Student: What is the target, and what does the starting design look like?

Tutor: The target is a PPOX class F420-dependent oxidoreductase from Catellatospora.

Target sequence: MPTVADLEFGNYLLVTTFRKDGRAVPTPVWAVRDGADIYVWTVTDSGKVKRLRRSSKVTISDCDVRGKVTGPTIPARARLLGPDETAAVRHLLIKKYGLLGRLTLWGSRIRRGLDGTIGVRITDPAA

Starting binder: NLYKFQKDFLEKMYQIRKKLQGDDEDLDKEFKKEMKYFEEASKVDSILTLIAFIEALFVFAFN

Predicted starting complex, target first:
């Protein structure tokens, strides 16, 4: 069973967050690896961010765009990032997703402003 | 036409996400917000509509 540092994934990561009652909410997201950690960029005013503010506990797996799991599912910890770290995540996304990434980030800046999106750092669970 | 194709595609991606996540007030609110932005852009020009379409795809397909 891989760790976050070892997990292989393609263009989409299935990040599962949890409601207060424990119900799982799986979400396919763009994600990029940087060293041992995986980074996600998401809408600040979203259900997944609300759930992460309450609990950093997630599971992750490789998936397709529809959210069909295509590899092992592992436990992880997801932490919301500040503005400087979020800016670094945007740069990583441009490198991975090319023109569609650039258009998406540009459109999002116009639509939502810089504070309307937020980076997420995904690490192995605490020891 | 392009507008109808884009609208139908966004609705399809929303339904796929809804099947995956179940009933979710946050997903439904975000869909309404993004579709309103898309519909308003469609009344202006094709370039703004394309931008709105890409942003809605971001919300429903890979965010």
């Amino acid at each position: 069973m891989p760790t976050v540092a070892d997990l292989e994934f393609g263009n989409y990561l299935l990040v599962t967050t949890f409601r207060k009652d424990g119900r799982a909410v799986p979400t396919p997201v763009w994600a990029v690896r940087d060293g041992a950690d995986i980074y996600v960029w998401t809408v600040t005013d979203s259900g997944k961010v609300k759930r992460l503010r309450r609990s950093s506990k997630v599971t992750i797996s490789d998936c397709d765009v529809r959210g069909k799991v295509t590899g092992p599912t592992i436990p992880a910890r997801a932490r919301l990032l500040g503005p400087d770290e979020t800016a670094a995540v945007r740069h990583l996304l441009i490198k991975k997703y090319g023109l569609l990434g650039r258009l998406t980030l540009w459109g999002s800046r116009i639509r939502r402003g810089l504070d309307g999106t937020i980076g997420v750092r995904i690490t192995d669970p605490a020891a | 036409n392009l507008y109808k194709f884009q609208k139908d595609f966004l609705e399809k991606m929303y339904q796929i996400r809804k099947k995956l996540q179940g009933d979710d007030e946050d997903l439904d609110k975000e869909f309404k917000k993004e579709m309103k932005y898309f519909e308003e852009a469609s009344k202006v020009d094709s370039i703004l509509t394309l931008i709105a379409f890409i942003e809605a795809l971001f919300v429903f397909a890979f965010n």

The binder is a 63-residue, three-helix miniprotein. All structures and binding changes here are computed, with no measurement to confirm them.

Student: How does it sit?

Tutor: Helix 1 lies along target V25 to P28. Helix 2 and the preceding loop pair with charged target residues. Helix 3 rests against the target helix around W106, and the binder's tail reaches target P28, W30 and T42.

Student: How would you describe the impact of D23->F, E34->F, F58->I and V59->I on binding?

Tutor: Strongly negative, by prediction. This candidate has no reliable placement. It removes binder E34's salt bridges to target R111 and R112 and shrinks binder F58, which lay against target W41, V43 and T104. Either could matter.

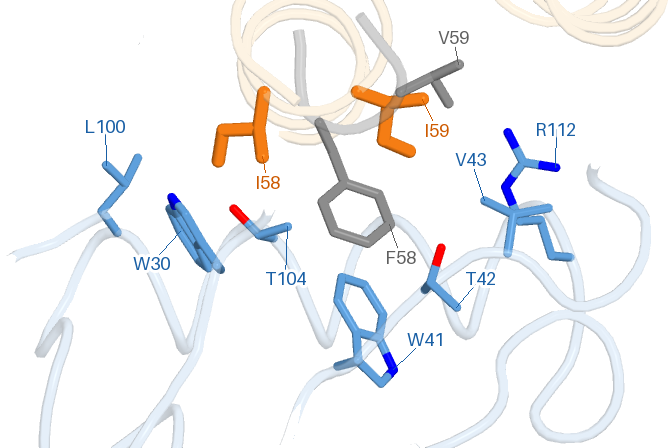
F58->I and V59->I near target W41, V43 and R112, with old side chains gray, new ones orange and target residues blue. The close-ups each come from a single predicted structure, whose polar contacts are dashed; the text counts only contacts that most of the models share.

Student: Assume D24->E, E30->N, F62->V and N63->A are introduced. Is binding predicted to drop?

Tutor: No, it's predicted to stay level, so we keep the starting design. Binder V62 retains the backbone hydrogen bond to target W30. Binder A63 gives up the asparagine's hydrogen bonds, but E24 adds a salt bridge to target R51, perhaps compensating.

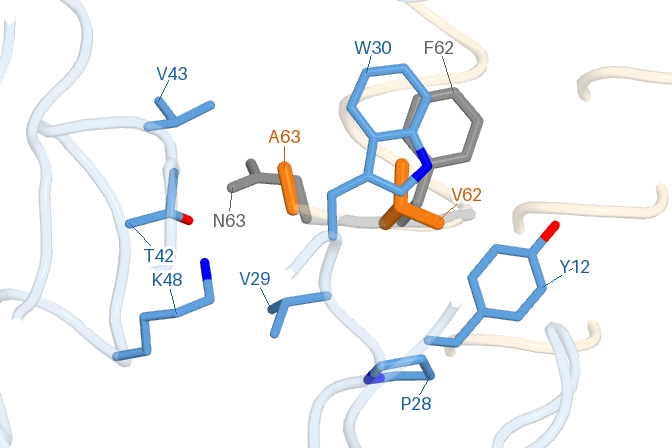
F62->V and N63->A near target Y12, W30 and T42.

Student: Do L20->A, D24->E, E34->W and F62->Y enhance binding?

Tutor: No, they sharply reduce predicted binding, leaving the pose uncertain. Alanine probably cannot cover target P26 and P28 as binder L20 does, and tryptophan cannot form salt bridges.

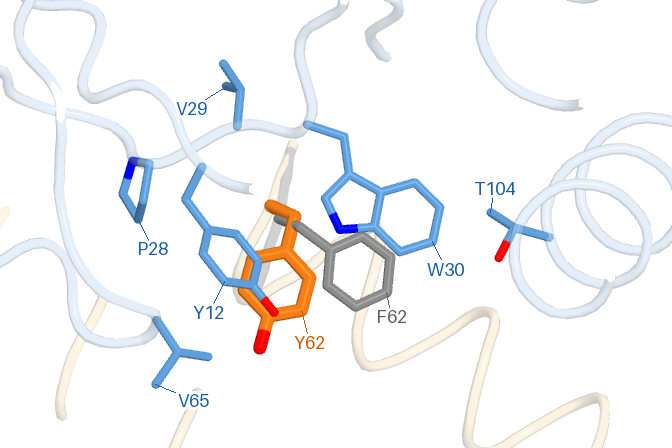
F62->Y near target Y12, W30 and V65.

Student: What's the verdict on E34->A, Y37->L, I51->E and F62->Q?

Tutor: Very unfavourable in the model, with no dependable pose. Besides losing binder E34's charge, the candidate puts polar groups where nonpolar ones met target W106, Y12 and W30, which may be costly.

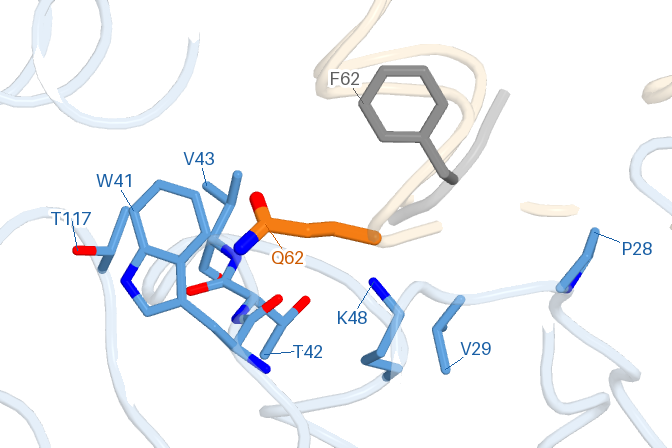
F62->Q, overlaid on the earlier design's pose, near target P28, V29 and W41.

Student: How do Q21->K and K33->M affect recognition of the target?

Tutor: Predicted recognition suffers badly. Binder Q21 hydrogen-bonds to target T27 and the P26 backbone, whereas lysine only leans on T27. Binder M33 loses the salt bridge to target D45. Both losses could contribute.

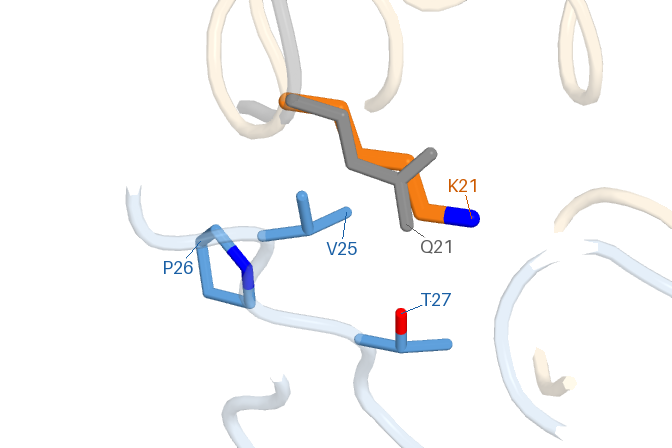
Q21->K beside target V25, P26 and T27.

Student: What is the impact of R17->L, L20->M, D24->W and A61->G?

Tutor: Very negative, the prediction suggests, and no clear pose emerges. Leucine cannot reproduce binder R17's hydrogen bond to the target P28 backbone, nor tryptophan binder D24's salt bridge to target R19.

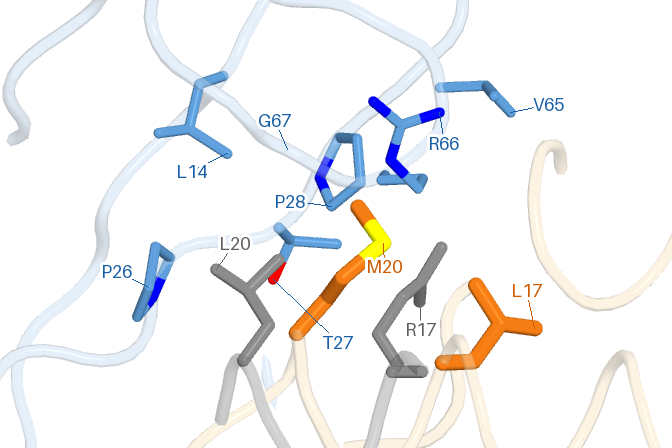
L20->M and R17->L, overlaid on the earlier design's pose, near target P26, P28 and R66.

Student: With M13->H, D24->T, D26->S and E55->K, is binding predicted to drop?

Tutor: Yes, steeply, and the placement is unresolved. The three binder acids paired with target R19, K50 and R112. Removing them and adding a lysine plausibly suits this positive surface poorly.

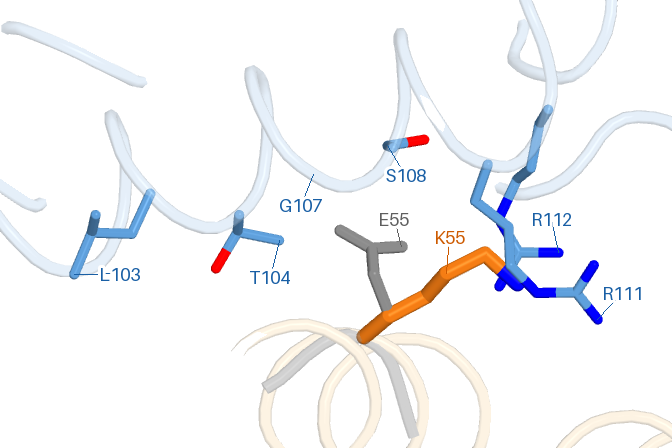
E55->K, overlaid on the earlier design's pose, near target S108, R111 and R112.

Student: Do I16->M, E34->D, Y37->H and I51->E enhance binding?

Tutor: No, computed binding is much weaker. Binder M16 still meets target R66, D34 keeps both salt bridges, and H37 hydrogen-bonds to target R111. Binder E51, however, loses contact with target W106, making it my main suspect.

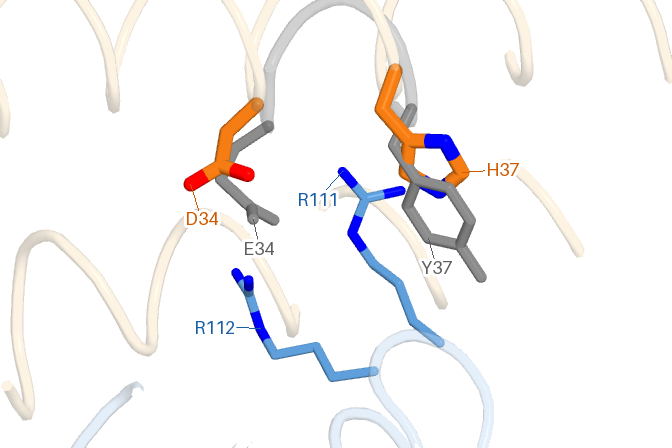
E34->D and Y37->H facing target R111 and R112.

Student: What's the verdict on Q21->I with E34->D?

Tutor: Unfavourable, with weaker predicted binding. The salt bridges survive, but binder I21 lies against target V25 and P26 without glutamine's hydrogen bonds. Binder I16 and L20 also lose contacts, so I infer that Q21 helps position helix 1.

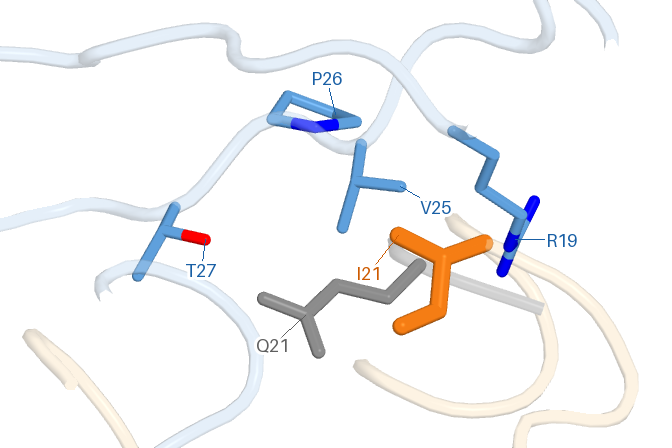
Q21->I near target V25, P26 and T27.

Student: What happens to recognition with Q21->V, E34->W, V59->W and A61->W?

Tutor: It's expected to suffer greatly, and the model finds no convincing arrangement. Binder positions 21 and 34 lose their polar groups, and tryptophans may crowd 59 and 61, which only grazed the target.

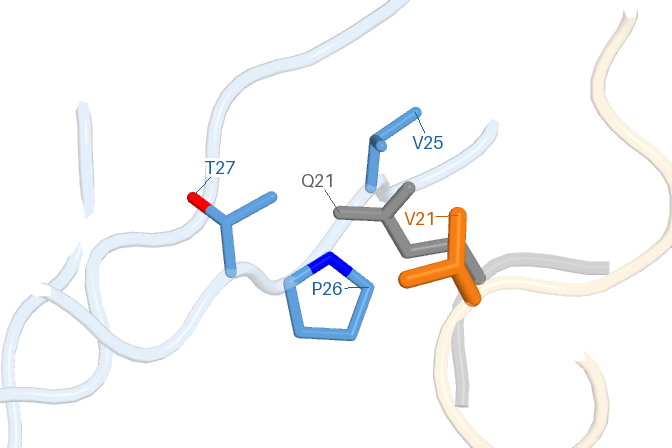
Q21->V beside target V25, P26 and T27.

Student: How would you describe the impact of K12->F and I51->L?

Tutor: Positive, by prediction, and this becomes the best design so far. Binder L51 keeps contact with target W106 and adds G107, while F12 brushes target R66, which the lysine didn't reach. Binder E55 also gains a hydrogen bond to target S108. Helix 3 may sit more snugly, though either substitution could be responsible.

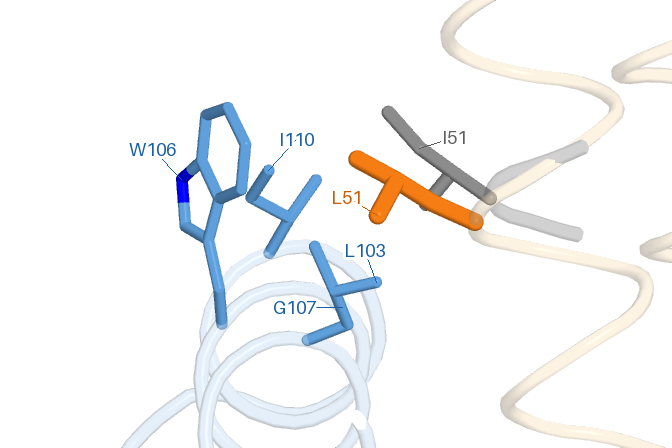
I51->L near target W106 and G107.

Student: Assume D23->E and E34->Q are added to that. Is binding predicted to drop?

Tutor: Yes, it's predicted to drop. Binder position 23 keeps its backbone hydrogen bond to target R23, but neutral Q34 trades two salt bridges for a hydrogen bond to target R111. That points to the lost charge.

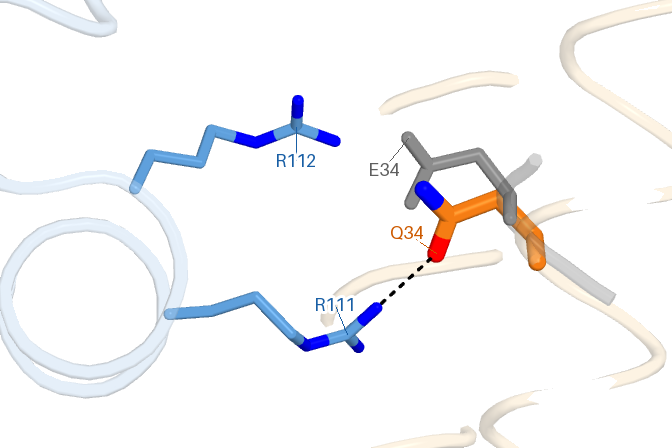
E34->Q facing target R111 and R112.

Student: Do E30->P, E34->D, L51->Y and F62->W enhance binding?

Tutor: No, modelled binding falls a long way. Binder D34 and W62 keep most contacts, but Y51 shifts from target W106 to L103. Binder P30 loses contact with target S46 and G47, and proline may distort helix 2.

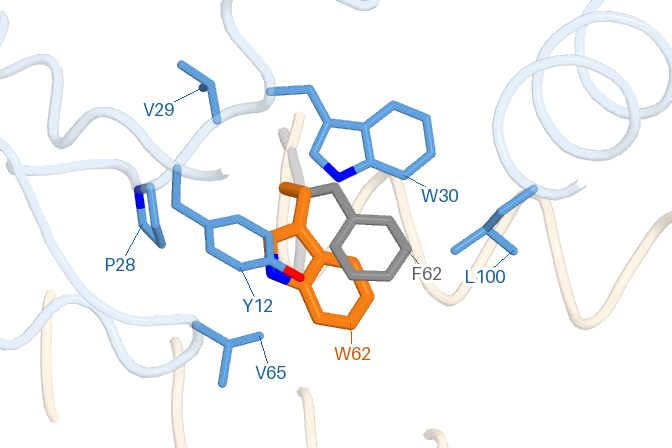
F62->W near target Y12, W30 and V65.

Student: What's the verdict on R17->K, Q21->N, E30->A and E34->N?

Tutor: Highly unfavourable in the prediction, with no trustworthy pose. Lysine and asparagine resemble binder R17 and Q21, but may be too short for the same hydrogen bonds. Position 34 also loses its charge.

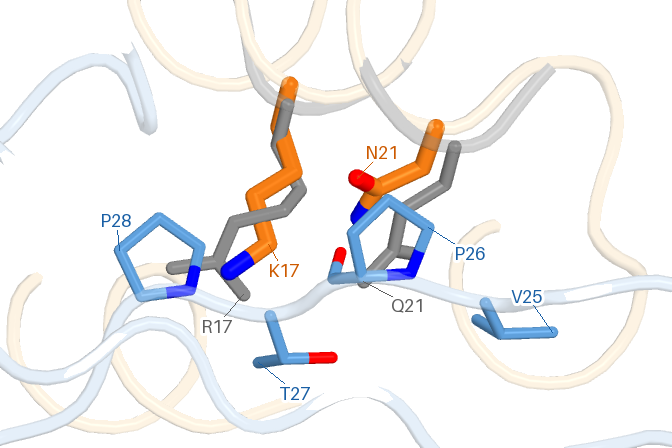
Q21->N and R17->K, overlaid on the earlier design's pose, near target P26, T27 and P28.

Student: How is recognition affected by R17->E, Q21->R, E55->S and F62->P?

Tutor: Predicted recognition suffers severely, and the binder has no settled position. Proline lacks the backbone NH that binder F62 can offer target W30, serine cannot form a salt bridge with target R112, and both of helix 1's hydrogen-bonding residues change.

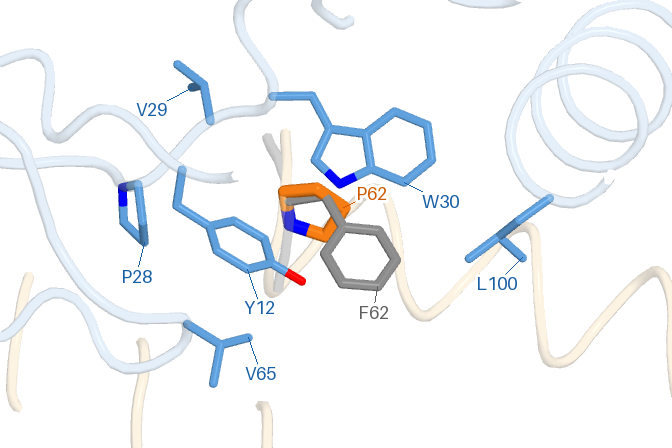
F62->P near target Y12, V29 and W30.

Student: What is the impact of M13->F, E30->Q, V44->K and E55->D?

Tutor: Positive, the prediction says, making this the best design so far. Binder D55 gives up hydrogen bonds to target S108 but keeps the R112 salt bridge and rests against G107 and R111. Binder F13 now grazes target V65, Q30 touches the target more lightly than glutamate did, and position 44 still has no steady contact. These contacts don't clearly explain the gain.

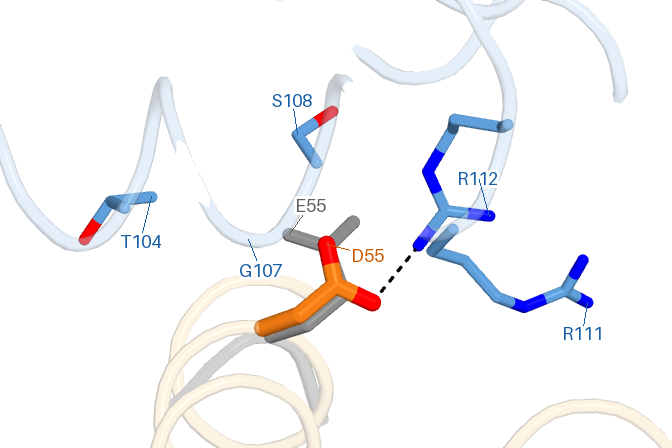
E55->D near target G107, R111 and R112.

Student: Add Q15->N and D23->E to that design. Is binding predicted to drop?

Tutor: No, it's predicted to stay level, and neither is carried forward. Binder position 15 makes no lasting contact either way, and 23 holds target R23 through its backbone. This supports suspecting E34->Q in the earlier pairing with D23->E.

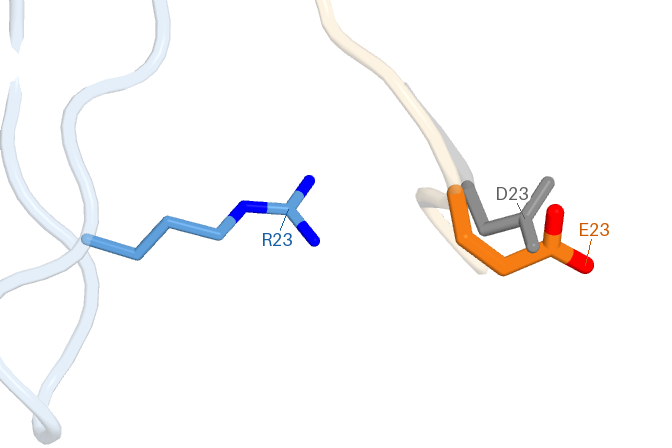
D23->E beside target R23.

Student: Do L20->E, D26->M, Y37->Q and I54->M enhance binding?

Tutor: No, expected binding is far weaker. Binder E20 loses close contact with target P26 and P28, and M26 touches target D45 to G47 but forfeits salt bridges to K50 and R51. Binder Q37 only skims target R111, and M54 leaves target L103 and T104 for L100. The damage may be shared.

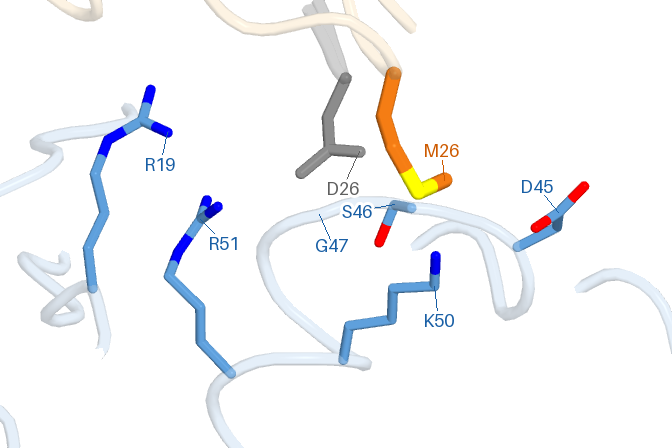
D26->M near target G47, K50 and R51.

Student: Which design is best overall?

Tutor: The one carrying K12->F, M13->F, E30->Q, V44->K, I51->L and E55->D. Its predicted binding is far better than the starting design's, with a confidently modelled interface.

Final binder: NLYKFQKDFLEFFYQIRKKLQGDDEDLDKQFKKEMKYFEEASKKDSILTLLAFIDALFVFAFN

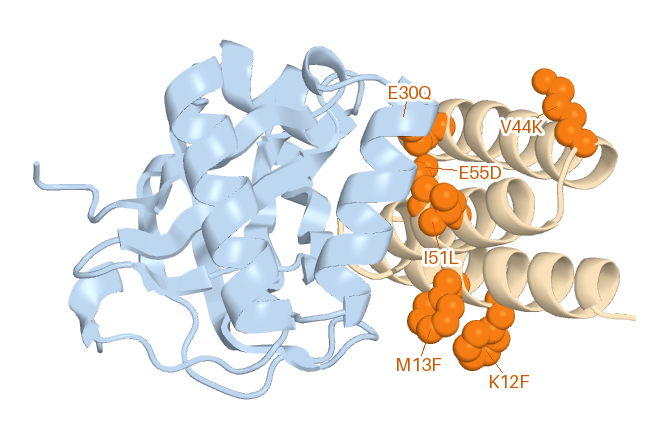
The final complex, with the target pale blue, the binder pale orange and side chains that differ from the start as orange spheres.

Student: So what does this target want from a binder?

Tutor: Substitutions always came in groups, so each preference is an inference. The predictions favor binder acids at 24, 26, 34 and 55, facing target R19, K50, R51, R111 and R112, with K33 opposite target D45. On helix 1, they favor R17 and Q21 for hydrogen bonds along target P26 to P28, with L20 covering the prolines.

They also favor nonpolar binder contacts: L51 against target W106, I54 against L103 and T104, and F58 against W30 and W41. Binder position 62 suits phenylalanine or perhaps valine, with its backbone free to pair with target W30. Positions 15 and 63 look more forgiving, and 23 accepts either acid.

The predictions argue against neutralising or reversing the acids at 24, 26, 34 and 55, replacing Q21, putting charge at 20 or 51, or placing proline at 30 or 62.